User: How does a small protein grip a site made of exposed strands and loops, where backbone hydrogen bonds, greasy patches and scattered charges all need partners? The target is an Ig-like domain-containing protein from Microbacterium.

Target sequence: MLRALDPAESPASDAYRVPWHVDRDDPAHPLIVNESPDALTYVRIHVADGDHAPDRESWGRMGPGESRELCLCGCDLDDTTVTITWFRADGELEWAWAFVL

Starting minibinder: GLNFGQAFQIKRTEGELVAIIPREENEDGLAWRAMLFEKSPGKYRAIILTELNGREQTFEIFIKAKSSKEAINKLKKVLFSDELLEAVKEALQ

Co-folded model of the target and the binder:
């Protein structure tokens, strides 16, 4: 049953620019770069590929300018959504962002 | 409307984040995006953010499913349903 939420119940709308850049030169092995000036911590990757169960990877801490390659070999790239979750350095709030290829 | 290039805040008390559904817009001008959380085994909560004619409305729905994949599929059925469009129109009256 769909329930309409009051504004106070809705997700925060604070403007926080996504710190990630995704290099798609090779879409099966995108390079994910922390382009922010801050270290990001407890970085986790969630891959949802259509009919397959979501998969998870833990990347830990990523400093400014650091990059990591994600292997999507065997995924149906047209039906793949990648979600990144992380914390800001010294922050207690968890953030999430998703992208497609 | 909400900028889909912005990060979402999530809270540990909401459960385990399972998926984020990126923004889609249909022929009627209804746009949505969603977050899906697992509250406990088999019990999911989705937060659906909608925009119609420049007006925003957020919904929740609880989903029972045997797996995260099933929960995602059930959520997608809701997002593409006429039920969501009608719920948005009713909430914005």
């Amino acid at each position: 049953m769909l329930r309409a939420l009051d504004p106070a119940e809705s997700p925060a709308s604070d403007a926080y620019r996504v710190p990630w850049h995704v290099d798609r030169d090779d879409p099966a092995h995108p390079l994910i770069v922390n382009e922010s000036p801050d270290a990001l911590t407890y970085v986790r990757i969630h891959v949802a590929d259509g009919d397959h169960a979501p998969d998870r990877e833990s990347w830990g801490r990523m400093g400014p300018g650091e990059s990591r390659e994600l292997c999507l070999c065997g995924c149906d790239l047209d039906d793949t959504t990648v979600t990144i979750t992380w914390f800001r350095a010294d922050g207690e709030l968890e953030w999430a962002w998703a992208f497609v290829l | 409307g909400l900028n889909f290039g912005q990060a979402f805040q999530i809270k540990r008390t909401e459960g385990e984040l399972v998926a984020i559904i990126p923004r889609e817009e249909n022929e009627d001008g209804l746009a949505w995006r969603a977050m899906l959380f697992e509250k406990s085994p088999g019990k999911y909560r989705a937060i659906i953010l909608t925009e119609l004619n420049g007006r925003e409305q957020t919904f929740e729905i609880f989903i029972k499913a045997k797996s995260s994949k099933e929960a995602i599929n059930k959520l997608k059925k809701v997002l593409f349903s006429d039920e969501l469009l009608e719920a948005v129109k009713e909430a914005l009256q």

Reply: It has to match shape and chemistry together. The structures and binding outcomes here all come from computed predictions, not measurements. Every mutation is in the binder, and each candidate is compared with the parent sequence, the best design so far.

User: Does K69R/A87G weaken the hold on the target?

Reply: No, the predicted hold is about the same. Binder Arg69 stays against target Asp51, reaches Gly50 and adds a salt bridge to Asp79. Binder Gly87 and Val78 lose touch with target Leu2, perhaps offsetting that.

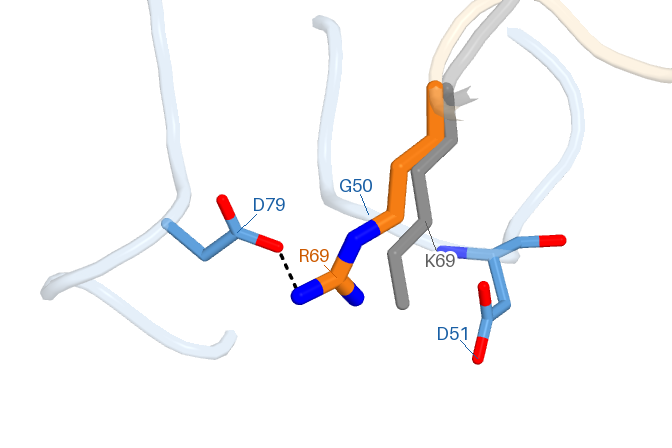
K69R near target Gly50, Asp51 and Asp79, with the old side chain gray, the new one orange and target residues blue. Only one of the repeated predictions is pictured each time, with dashes for its possible hydrogen bonds; the description keeps to bonds found in a majority of the models.

User: How does L2Y/L17V fare against the parent sequence?

Reply: About equally, as modelled. Binder Tyr2 finds a new contact with target Val100, while the shorter Val17 grazes less of the target's strands than leucine does.

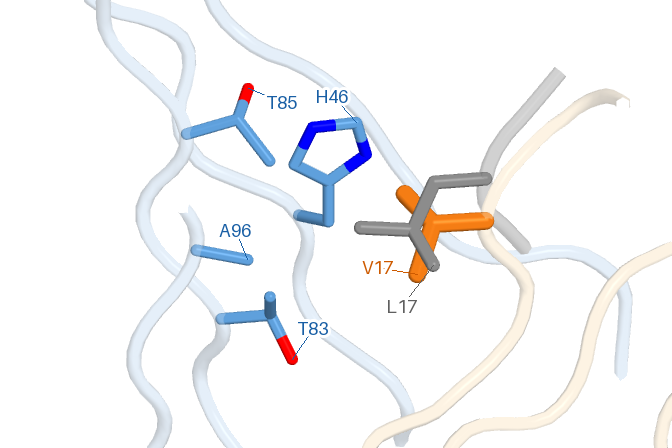
L17V beside target His46, Thr83, Thr85 and Ala96.

User: Tell me what R12M/R45E/E60L does to affinity.

Reply: It lowers predicted affinity, leaving no reliable docking arrangement. Binder Glu60 forms a salt bridge with target Arg3, which leucine cannot. That is a plausible cause, though the other mutations may contribute.

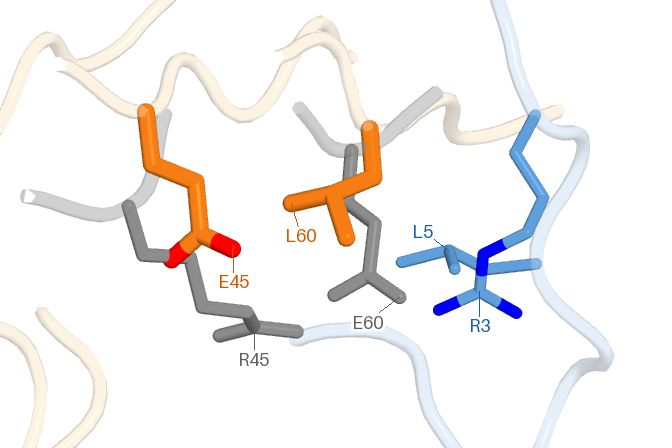
E60L and R45E near target Arg3 and Leu5.

User: Give me a call on L17V/R45Y/L84R: keep, cut or indifferent?

Reply: Cut; predicted binding worsens and placement becomes uncertain. L17V is tolerated alongside L2Y, so suspicion falls on the others, especially a charged arginine replacing binder Leu84 against the target's greasy Leu2.

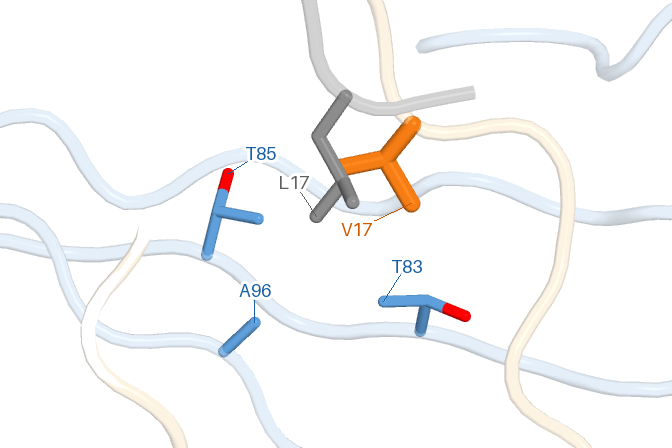
L17V beside target Thr83, Thr85 and Ala96.

User: Does A7S/K69E/L84F loosen the grip?

Reply: Yes, the computed grip weakens, with no trustworthy complex. Binder Ala7 nestles among target Tyr16, Trp86 and Trp95, where a hydroxyl may fit poorly. Binder Glu69 could also repel target Asp51, and Phe84 could crowd target Leu2.

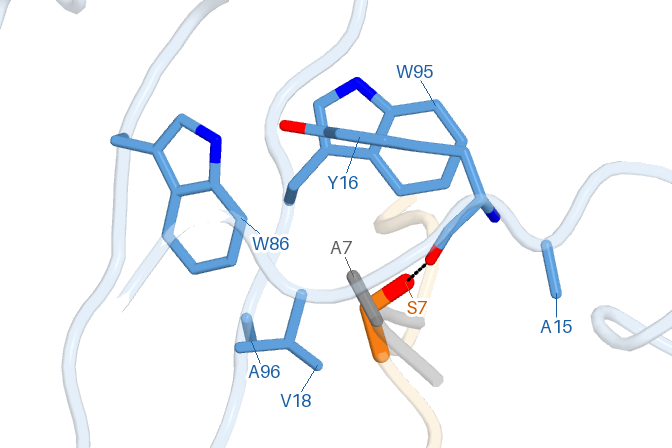
A7S among target Ala15, Tyr16, Val18, Trp86, Trp95 and Ala96.

User: How does I10N/F59W/A91Y compare?

Reply: It fares worse in prediction, and its position is unresolved. Asparagine replaces the nonpolar binder Ile10 that rests on target Glu94 and Ala96. Tryptophan may be too large where binder Phe59 lies along target Leu2, Arg3 and Ala4.

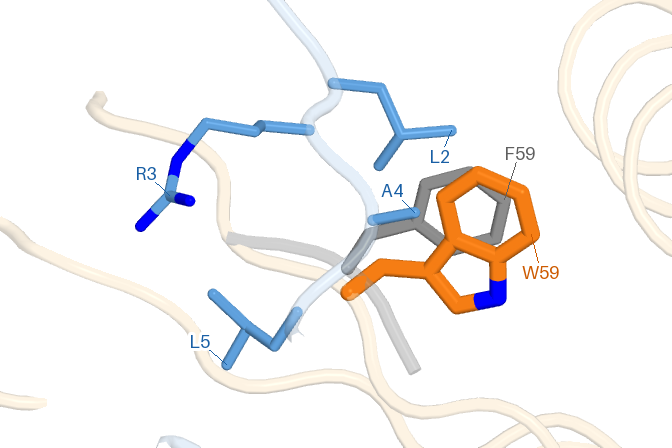
F59W beside target Leu2, Arg3, Ala4 and Leu5.

User: What does R12F/E60W do to affinity?

Reply: Predicted affinity falls, without a dependable binding mode. Binder Glu60 again loses the charge that pairs with target Arg3, but position 12 again changes too, so neither is isolated.

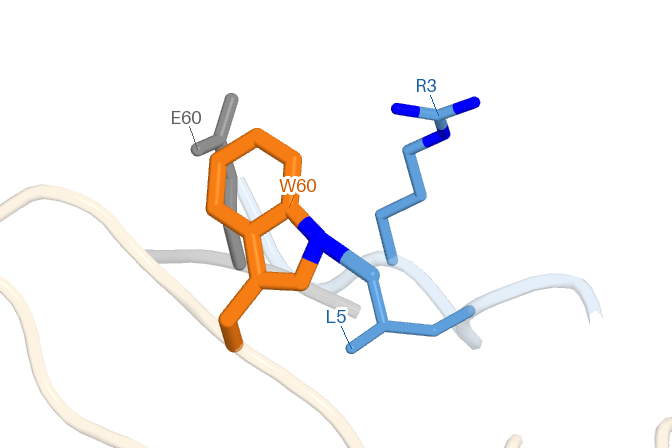
E60W near target Arg3 and Leu5.

User: Keep, cut or indifferent on P22A/I72Q?

Reply: Indifferent; predicted binding is flat. Binder Ala22 gives up proline's contact with target Thr81, and position 72 stays clear of the target. New backbone hydrogen bonds, from binder Phe4 to target Trp97 and binder Gly5 to target Val18, may compensate.

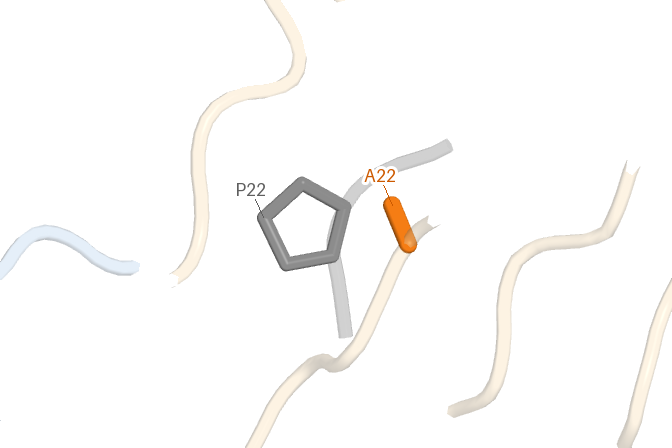
P22A, with no target residue close enough to draw.

User: Does G5E/S68E reduce the hold?

Reply: No, the predicted hold becomes firmer, and this becomes the parent sequence. Binder Glu5 pairs its backbone with target Val18, which glycine only brushes. On the binder's first helix, Glu68 reaches farther than serine, resting on target Pro54 and forming a salt bridge with Arg56. Either mutation could supply the gain.

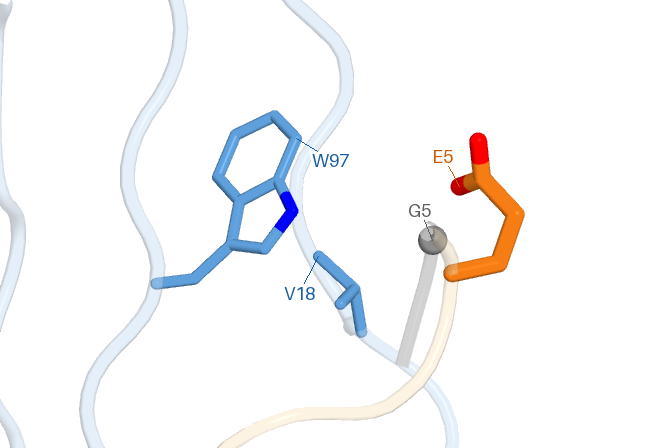
G5E beside target Val18 and Trp97.

User: How does Q9E/E68R/A87M fare?

Reply: Worse, by prediction. Binder Arg68 loses the salt bridge to target Arg56 and most contact with Pro54, so the charge reversal is the likely cost. Binder Glu9 retains glutamine's contacts with target Leu93 and Trp95, and Met87 leans more firmly on target Leu2.

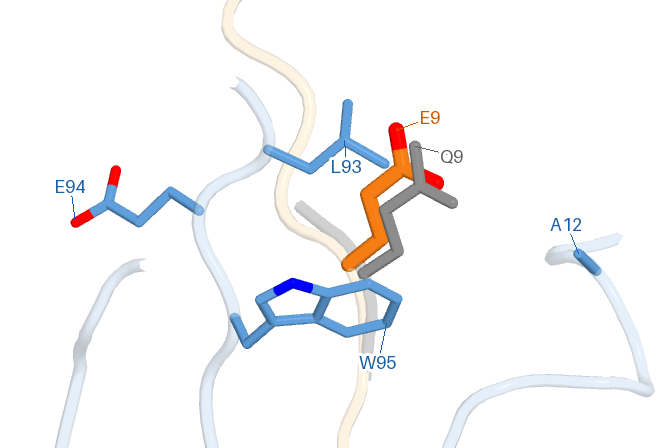
Q9E near target Ala12, Leu93, Glu94 and Trp95.

User: Tell me the effect of A7F/A19I on affinity.

Reply: It lowers predicted affinity sharply, and no convincing complex forms. Binder Ala7 sits against the target's aromatic cluster, its backbone bonded to Tyr16, and a phenyl ring probably cannot fit. Enlarging binder Ala19 near target Thr83 may add crowding.

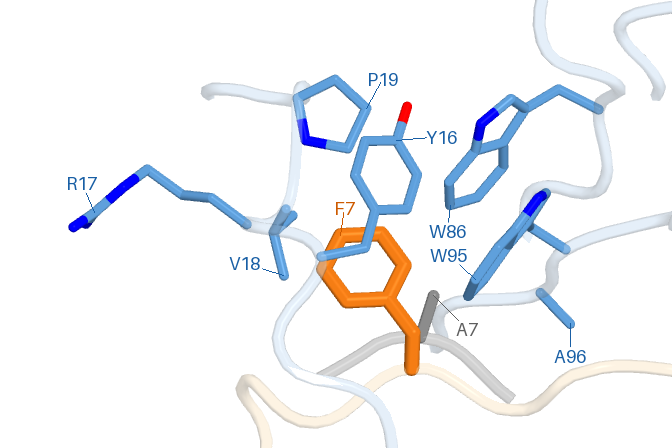
A7F among target Tyr16, Arg17, Val18, Pro19, Trp86, Trp95 and Ala96.

User: What is the call on I20F/V78I?

Reply: Indifferent; modelled binding hardly moves. Binder Phe20 keeps target Ala98 but loses isoleucine's contacts with Thr83, Ala96 and Trp97, and binder Ile78 eases away from target Leu2. Binder Phe8 gains target Pro11 and Ala12, possibly balancing this.

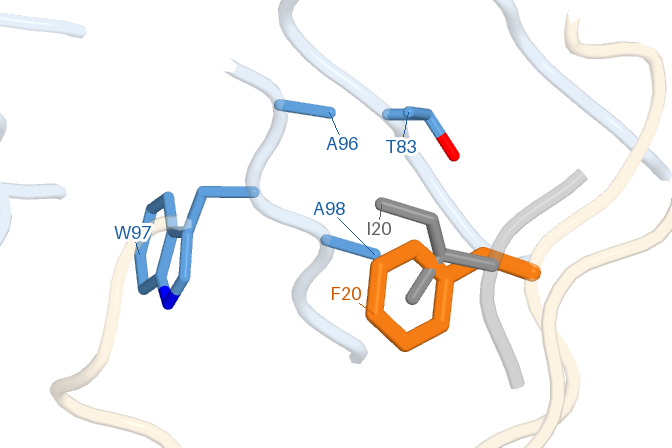
I20F beside target Thr83, Ala96, Trp97 and Ala98.

User: Does F8I/I20G weaken the hold?

Reply: No, the predicted hold becomes far firmer, and both mutations join the parent sequence. Binder Ile8 keeps the backbone pairing with target Ala96 and now touches Pro11. Binder Gly20 trades side-chain packing for a backbone hydrogen bond to target Thr83. Binder Leu17 and Pro22 also settle against target His46 and Phe99, respectively. Removing the side chain may let this strand lie closer, though the two mutations are not separated.

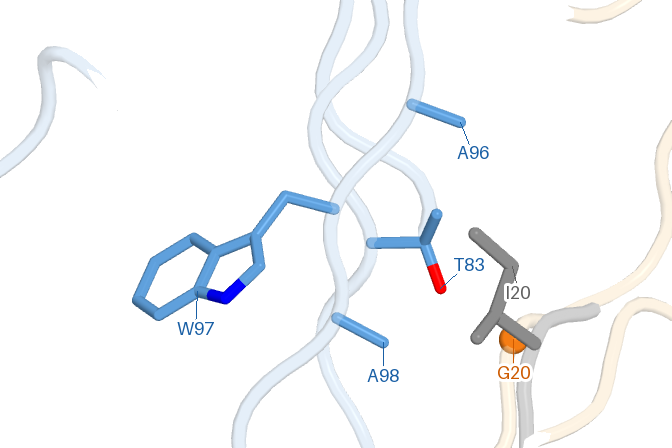
I20G beside target Thr83, Ala96, Trp97 and Ala98.

User: How does T58Y/E60D compare with the parent sequence?

Reply: It is predicted to fare worse. Both residues keep their backbone pairing, and binder Tyr58 even adds target Pro11. The shorter Asp60 retains the salt bridge but loses packing against target Arg3, which binder Arg45 now approaches. That repulsion may contribute, and charge alone at position 60 may not suffice.

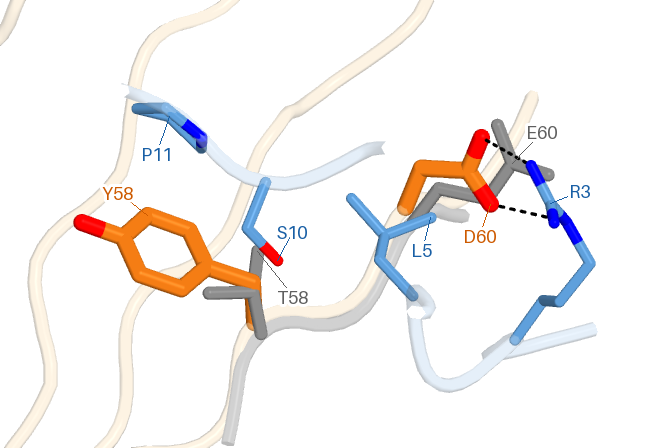
T58Y and E60D near target Arg3, Leu5, Ser10 and Pro11.

User: What happens to affinity with I8L/F59D?

Reply: Predicted affinity drops steeply, and the docking becomes unreliable. Aspartate removes the binder's Phe59 ring from target Leu2, Arg3 and Ala4, putting charge on a partly greasy surface. That seems more disruptive than reshaping binder Ile8 near target Pro11.

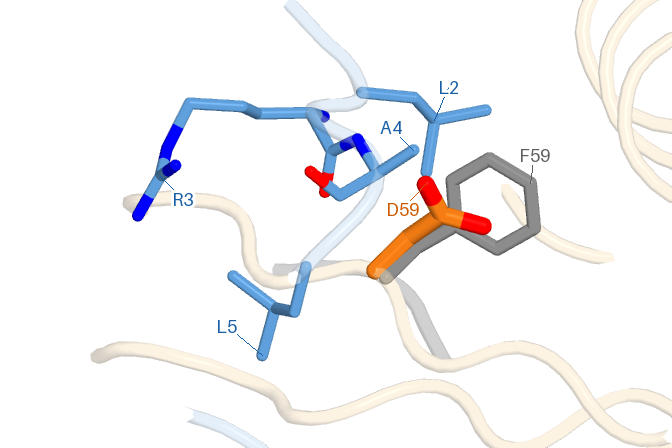
F59D overlaid on the parent's pose, beside target Leu2, Arg3, Ala4 and Leu5.

User: Keep, cut or indifferent on R23Q/W32F?

Reply: Keep; predicted binding improves, giving a new parent sequence. Neither strand position steadily touches the target before or after, so direct contacts do not explain it. Elsewhere, binder Glu5 gains a salt bridge to target Arg17, and binder Lys69 bonds to the backbone of target Gly50.

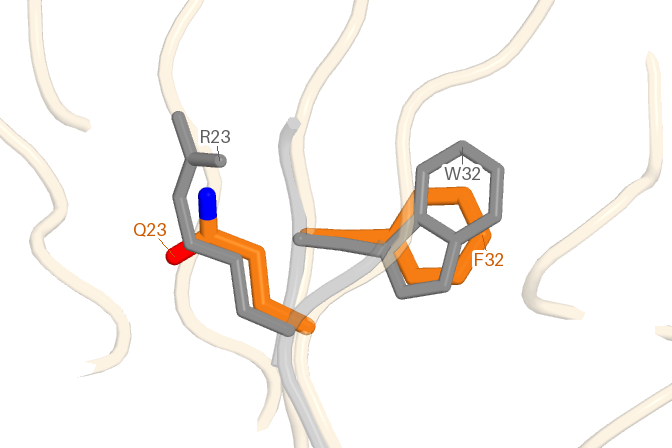
R23Q and W32F, with no target residue close enough to draw.

User: Does R12Q/R33I/K43E reduce the hold?

Reply: No, the computed hold strengthens, and all three are carried forward. None of the new residues steadily touches the target. Gln12 removes a positive charge near target Arg44, which now pairs with binder Glu16, so relieved repulsion is plausible but not isolated. Binder Gly20 and Leu49 gain target Thr81 and Pro11, respectively, while a few other contacts lapse, including the Gly50 bond.

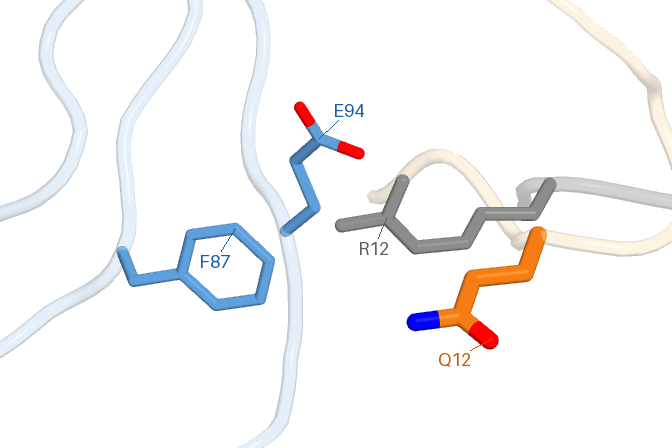
R12Q near target Phe87 and Glu94.

User: Which design comes out best?

Reply: That candidate, predicted to bind far better than the start through a confidently modelled interface. It carries G5E/F8I/R12Q/I20G/R23Q/W32F/R33I/K43E/S68E.

Final binder: GLNFEQAIQIKQTEGELVAGIPQEENEDGLAFIAMLFEKSPGEYRAIILTELNGREQTFEIFIKAKSEKEAINKLKKVLFSDELLEAVKEALQ

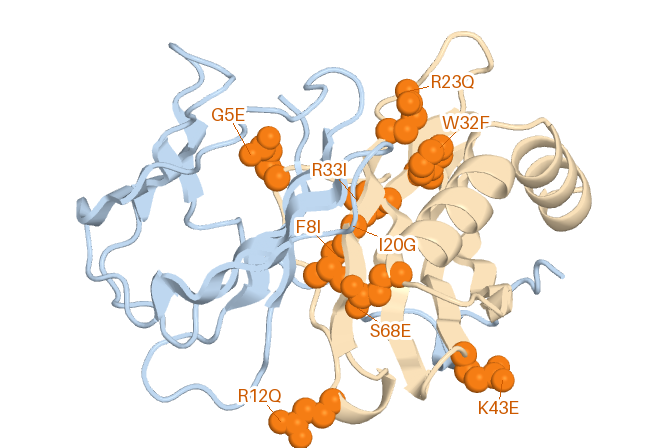
The final complex, with the target pale blue, the binder pale orange and side chains changed from the start as orange spheres.

User: So what does this target want from a binder?

Reply: The predictions favor backbone pairing in two places. The binder's opening loop bonds to target Tyr16, Val18, Glu94 and Ala96, while binder Thr58 and Glu60 pair with target Leu5 and Arg3.

Around those bonds, they favor a small Ala7 against the target's aromatic cluster, nonpolar Ile8 and Ile10, and Gly20 close to target Thr81 and Thr83. Binder Phe59, Ile61, Val78 and Leu84 give target Leu2 a greasy surround. Binder glutamates at 16, 60 and 68 meet target Arg44, Arg3 and Arg56, while binder Lys69 and Lys76 face target Asp51 and Asp79.

They disfavor bulk or polarity at binder position 7, replacing Phe59, Glu60 or Leu84, and like charges facing each other. Because every candidate combines mutations, these preferences remain inferences.